The target was the transcriptional regulator CitB from Vibrio.

Target sequence: MMELIDVLIVEDETSIADVHSFYLKQTARFRPVGVAQSINEARNMVRILKPKLIFLDNYLPDGRGIEFLKELTHQPQAPDVIFITAASDMETVREAVRCGVFDYLLKPIAYDRVQNSLERYLKYISSLRANDSVNQRHVDEPI

Starting nanobody, numbered sequentially: DVQLVESGGGLVQPGGSLRLSCAASESISSDENMAWYRQGPGEQRELVAVIKSPSDTKYADSVKGRFTISRDNAKNMVYLLMSNLRPEDTAVYYCNRVGGRPWGQGTQVTVSS

Modelled complex:
């Protein structure tokens, strides 16, 4: 039994969003539930769709993704974020890391870099489920 | 590109009902999440309702309990049943895949006493 992980793509360039959507669908484990081309659209879609994971580009027509990320982290059940920005924007990357993003990806994005990030995310989610189900055993288990 | 044609709008009194229709030019995959949006005068387009599957629908708080989204994949149709309409529901209504482009012409809904 495999539950798909809902992903919102926040990216204003349609061709890039289509590539992300294609990569997500290739996994058979993630479902792209929408594409927001602005922060305003993203805010609206997060509220309604409640995705578990967001692919967040930093440069959007109505502002910076890093500011939207900060807005999200003030919410009690914020989605996990994979932050996407240009390699020349390492100050913003450091800021995103301080906000607790799950991962960051630098443009140009390669398929294997996306797949590695998604595989790590699946392991992360699996670890959280195991800890919830058998928390006492993990804590008290001797060697 | 899939072409989308919205219809069923019109002028209606507060408390009234309308059924909007969206015809797609090509078969819409049952895996595609389809949605209705609206754009009021001088406002940004906003998501109103989403249908992921026949048993999985979501709504903006402002329309929850009054609007019902549905789809008929055999006919390539998406519908929005709107009831208990209010003046603030006045807008051009559009359908699309969630985050999709391009937009159709939309269908005007005007709620006025």
């Amino acid at each position: 039994m495999m539950e798909l992980i809902d992903v919102l793509i926040v990216e204003d360039e349609t061709s890039i969003a289509d590539v992300h959507s294609f990569y997500l669908k290739q996994t058979a484990r993630f479902r792209p539930v929408g594409v927001a081309q602005s922060i305003n659209e993203a805010r609206n879609m997060v509220r309604i769709l409640k995705p578990k994971l967001i692919f967040l580009d930093n440069y959007l027509p109505d502002g910076r993704g890093i500011e939207f990320l900060k807005e999200l982290t003030h919410q009690p059940q914020a989605p996990d974020v994979i932050f996407i920005t240009a390699a020349s924007d390492m100050e913003t990357v450091r800021e995103a890391v301080r906000c607790g993003v799950f991962d960051y990806l630098l443009k140009p994005i390669a398929y294997d870099r996306v797949q590695n990030s998604l595989e790590r995310y699946l392991k992360y989610i699996s670890s959280l489920r195991a800890n919830d189900s058998v928390n006492q055993r993990h804590v008290d288990e001797p060697i | 590109d899939v072409q989308l044609v919205e219809s069923g709008g019109g002028l209606v009194q507060p408390g009234g009902s309308l059924r909007l229709s969206c015809a797609a030019s090509e078969s819409i995959s049952s895996d595609e999440n389809m949605a209705w949006y609206r754009q009021g005068p001088g406002e940004q387009r906003e998501l109103v309702a989403v249908i992921k599957s026949p048993s999985d629908t979501k709504y903006a708080d402002s329309v929850k309990g009054r609007f019902t989204i549905s789809r008929d994949n055999a006919k390539n149709m998406v519908y929005l049943l709107m009831s208990n309409l209010r003046p603030e529901d006045t807008a051009v209504y559009y359908c699309n895949r969630v985050g999709g482009r391009p937009w159709g012409q939309g269908t005007q809904v005007t709620v006025s006493s």

All structures and effects on binding were computed with a model, not measured.

The first mutant carried K52→Q in the binder's CDR2, with V98→L and G99→A in CDR3. K52 had formed a salt bridge with target D6 near the like-charged R31, V98 had rested on target V33, G34 and M45, and G99 had grazed target V35 and M45. The mutant ranked worse than the start. It could not be placed reliably on CitB, so no contacts explained why.

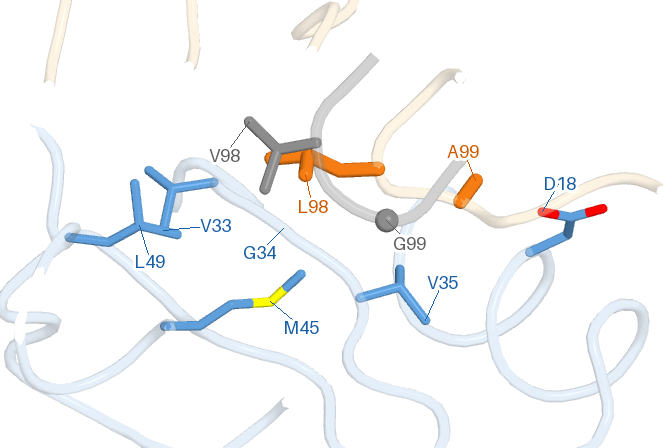
V98→L and G99→A, with old side chains in gray, new ones in orange and target residues, including V33, G34 and M45, in blue. The close-ups each come from a single predicted structure, whose polar contacts are dashed; a bond that most other predictions lack is treated as absent in the text.

G99→L was paired with R101→K, replacing an arginine that hydrogen-bonded to target Q37 and formed a salt bridge with E41. Predicted binding was about the same, and the starting design was kept. The pose shifted: L99 met target P32 and G34, K101 met target T14, and V98 left target M45. Gains and losses may have cancelled.

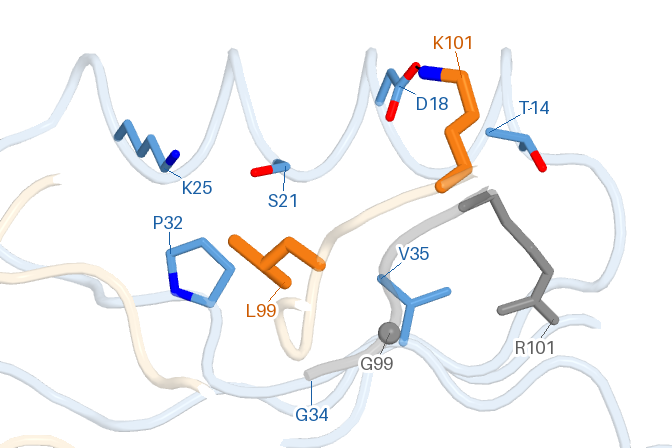
G99→L and R101→K near target T14, P32 and G34, with the old binder laid onto the new pose.

N33→H changed a CDR1 residue that brushed target P32 and V33, while V50→F enlarged a CDR2 residue lying against target L49. Together they were predicted to diminish binding. The pose was too uncertain to reveal a cause.

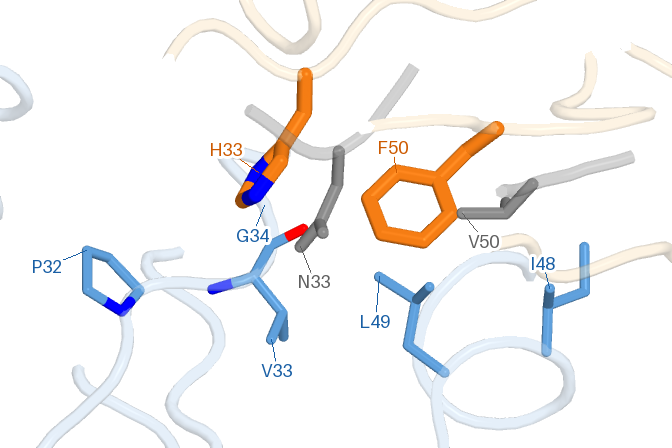
N33→H and V50→F near target P32, V33 and L49.

K58→H, G99→S and R101→P altered the binder's contact with target L49, its light touch on V35 and M45, and its bonds to Q37 and E41, respectively. This mutant ranked worse. Losing the arginine's bonds may have mattered, but there was no dependable pose to inspect.

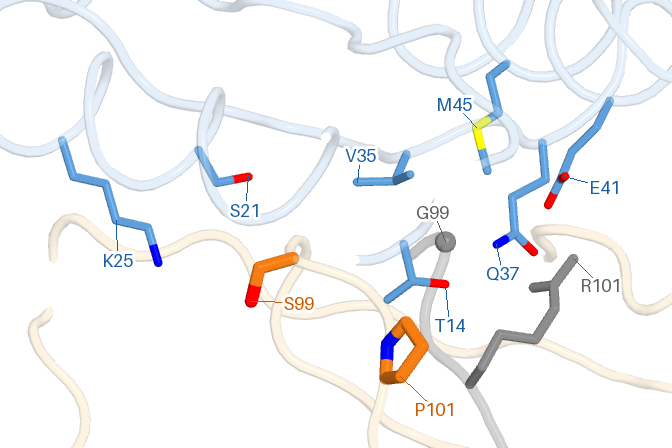
R101→P and G99→S near target V35, Q37 and E41.

Next came N33→P, K52→Y and V98→Y, at positions facing target P32 and V33, the charged D6 and R31, and the V33, G34 and M45 patch, respectively. The mutant ranked better and became the best design so far. Y52 lay against target R31 and V33 and hydrogen-bonded to the V33 backbone, Y98 covered target V33 and G34, and P33 made no stable contact. A neutral ring probably suited the neighbourhood of target R31 better than lysine had, though no mutation was tested alone.

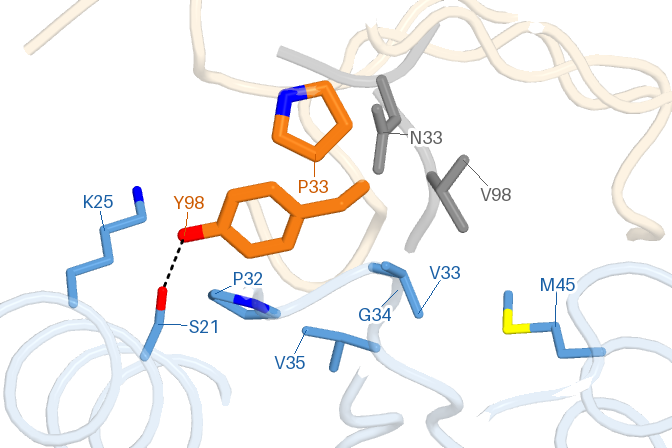
V98→Y and N33→P near target P32, V33 and G34.

Y52→R and Y98→V then replaced the tyrosines resting on target R31, V33 and G34. Predicted binding diminished. R52 put a positive charge beside target R31, V98 reached only target G34, and binder D56 lost a salt bridge to R31. Repulsion and reduced coverage were plausible causes.

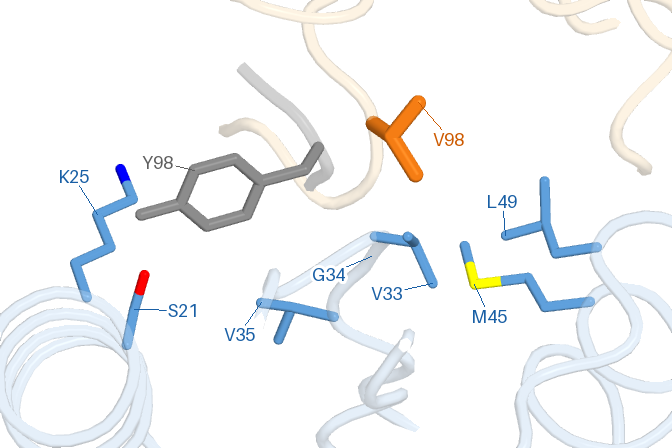
Y98→V near target V33 and G34.

V50→F was combined with D56→E in CDR2. In the best design so far, V50 only skimmed target L49, and D56 paired with target R31. The mutant ranked far better, and both mutations were carried forward. F50 spanned target V33 and L49, while E56 kept the salt bridge despite lying near target D6. Binder E32 gained a salt bridge to target K25, and K58 a hydrogen bond to the target L49 backbone, although Y52 let go of target V33. The phenyl ring probably filled a hydrophobic gap, but its earlier showing alongside N33→H suggested that context mattered.

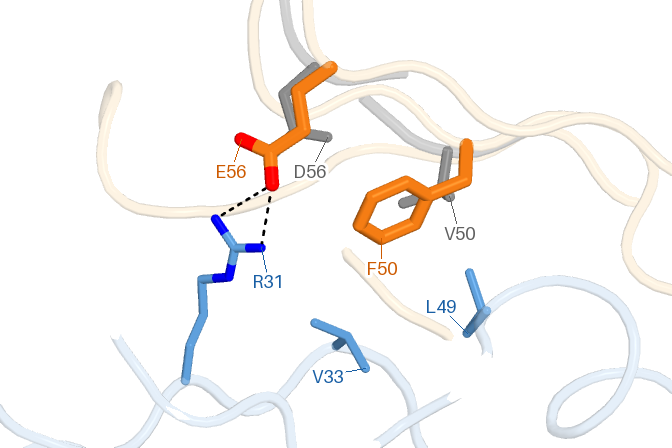
D56→E and V50→F near target R31, V33 and L49.

E32→D shortened the CDR1 residue paired with target K25, and R101→S removed an arginine by then paired with target D18. These mutations were predicted to boost binding and were both kept. D32 held the salt bridge, S101 had no lasting contact, and P33 settled onto target R31 and V33. The shorter acid may have drawn CDR1 closer, outweighing a new approach of binder R97 to the like-charged target K25.

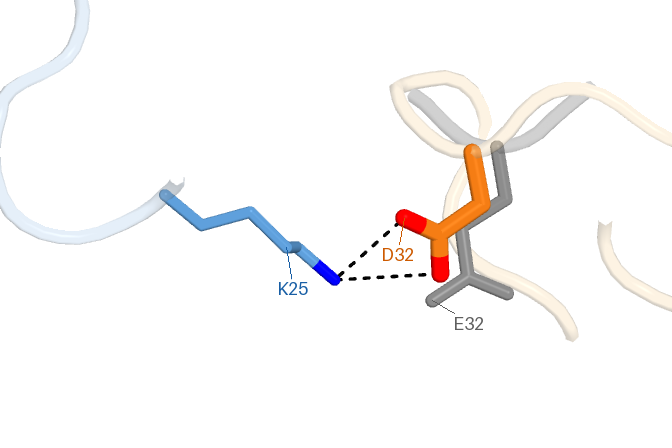
E32→D beside target K25.

D32→Y replaced the acid facing target K25, and F50→Y added a hydroxyl to the ring on target V33 and L49. The result ranked far worse than the best design so far. Y50 kept both neighbours, but Y32 hardly reached K25, and binder P33 lost its contacts. The missing salt bridge was a likely cause, perhaps compounded by a polar group on a hydrophobic patch.

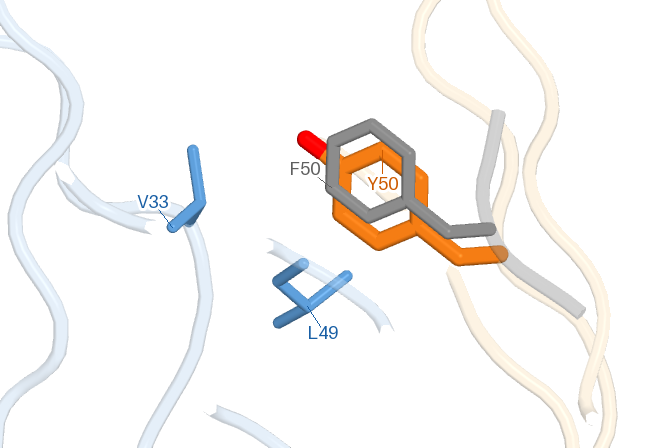
F50→Y against target V33 and L49.

Y98→L came with G100→D. Y98 had contacted target S21, P32, V33 and V35, with a backbone-to-backbone hydrogen bond to V35, while G100 had brushed target D18 and V35. Predicted binding diminished sharply. L98 preserved the hydrogen bond but missed target S21, and D100 touched V35 while sitting near the acidic target D18. Both the smaller side chain and the repulsion could have contributed.

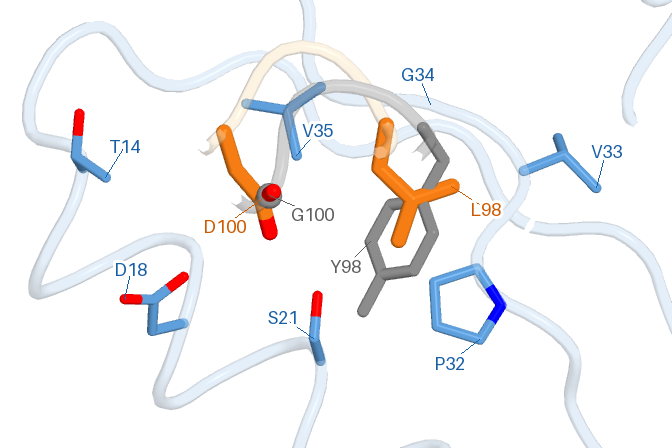
Y98→L and G100→D near target D18, S21 and V35.

Another mutant joined K58→R to Y98→V. K58 had formed a salt bridge with target D6 and a hydrogen bond to the L49 backbone, and Y98 had covered the target patch around S21 and V35. It ranked worse. R58 retained lysine's contacts but approached the positive target R31, V98 lost target S21 and V35, and framework L47 lost its backbone hydrogen bond to target N44. Valine was probably too small to stand in for tyrosine.

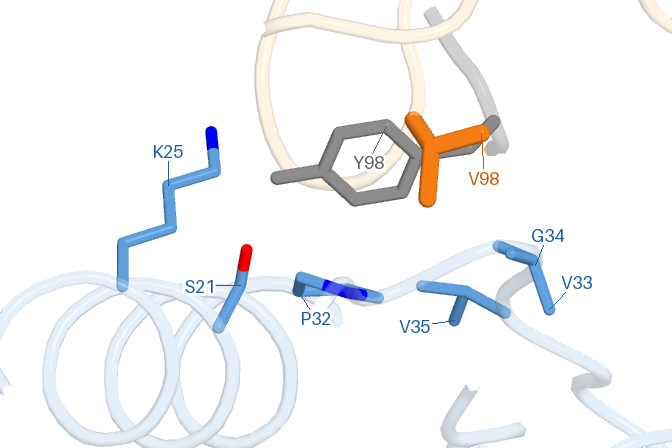
Y98→V near target S21, V33 and V35.

D32→M removed the charge paired with target K25, while G99→N added a side chain where glycine grazed target V35. This pair was predicted to diminish binding greatly. Neither new residue made more than glancing contact, and P33 came away from target R31 and V33, consistent with the salt bridge holding CDR1 in place.

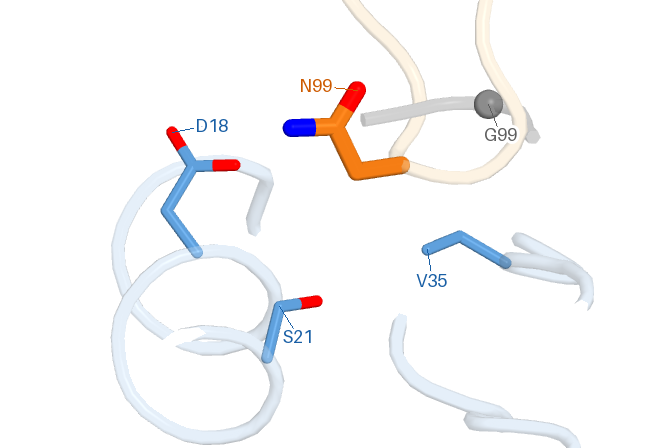
G99→N near target D18, S21 and V35.

Y52→R and Y98→E put charges in place of the rings on target R31 and on the patch around S21 and V35. The mutant ranked far worse. New salt bridges formed, from R52 to target D6 and from E98 to target K25, but R52 also sat beside target R31, and both E98 and P33 lacked the earlier contact with target V33. Ion pairs apparently could not make up for the lost packing.

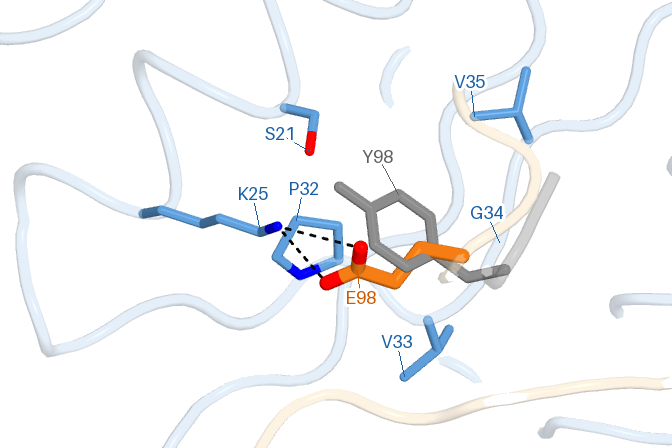
Y98→E near target K25, P32 and V35.

D32→E lengthened the partner of target K25, and G99→L added bulk where glycine skimmed target V35. A large drop in predicted binding followed. E32 made no stable contact, and L99 only brushed target T14, D18 and V35. Glutamate had reached K25 earlier, and leucine had been tolerated in a shifted pose, so the leucine may have unsettled this particular arrangement.

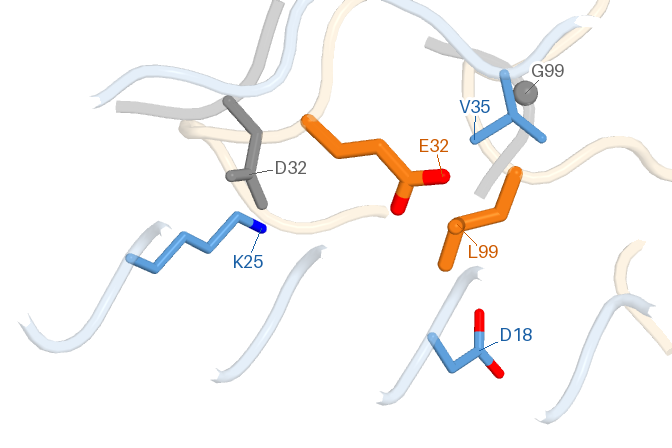
G99→L and D32→E near target D18, K25 and V35.

Y98→L and G99→A changed the tyrosine bonded to the target V35 backbone and the glycine lightly touching that residue. They ranked far worse. L98 lay on target P32, V33 and G34 without the hydrogen bond, A99 scarcely met target D18, and binder P33 lost its contacts. Leucine again seemed to cover the patch less well.

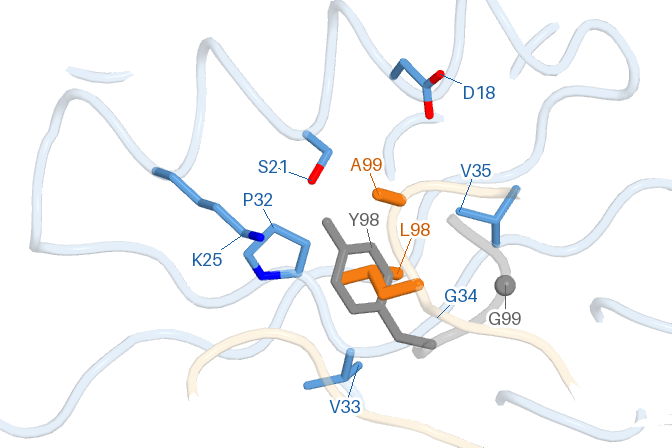
Y98→L and G99→A near target D18, V33 and V35.

K58→I, G99→L and G100→R replaced the lysine bound to target D6 and L49 and the glycines skimming the target around V35. Binding was predicted to diminish steeply. No trustworthy pose emerged, leaving lost polar bonds and a crowded CDR3 as conjectures.

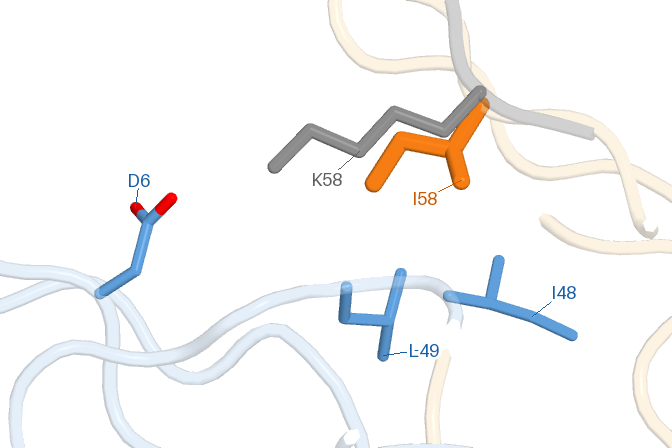
K58→I near target D6, I48 and L49, with the mutant laid onto the earlier design's pose.

The best design overall came from the eighth mutant and carried E32→D, N33→P, V50→F, K52→Y, D56→E, V98→Y and R101→S. It ranked far better than the start, with a confidently predicted interface.

Final sequence: DVQLVESGGGLVQPGGSLRLSCAASESISSDDPMAWYRQGPGEQRELVAFIYSPSETKYADSVKGRFTISRDNAKNMVYLLMSNLRPEDTAVYYCNRYGGSPWGQGTQVTVSS

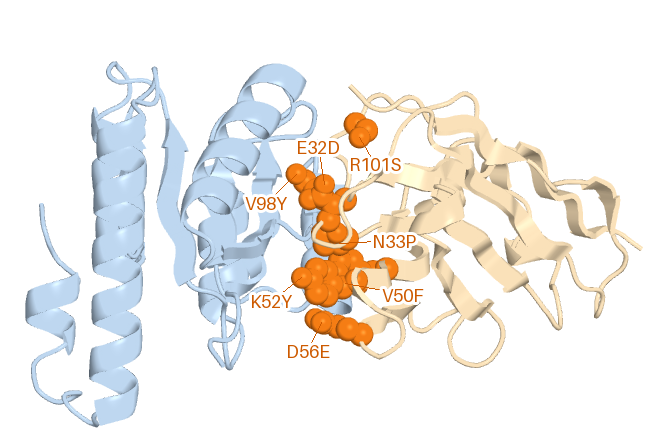
The final complex, with the target in pale blue, the binder in pale orange and side chains that differ from the start as orange spheres.

Because mutations always came in groups, preferences at single positions remained inferences. The predictions favored aromatic binder residues around target V33: F50 between V33 and L49, Y52 on R31, and Y98 across S21, P32, V33 and V35, with binder P33 adding contact nearby. Around these they favored complementary charges, namely a short acid at binder position 32 for target K25, an acid at 56 for target R31, and lysine at 58 for target D6. The unmutated framework supplied the rest, with Y37 on target M45, L47 on target M45, I48 and L49, and Q44 and R45 hydrogen-bonding to target N40 and Q37.

The predictions disfavored mutants that removed the acid at 32, put arginine at 52 beside target R31, or gave position 98 a smaller or charged side chain. They also favored leaving binder G99 and G100 alone, since no mutant that replaced either ranked better.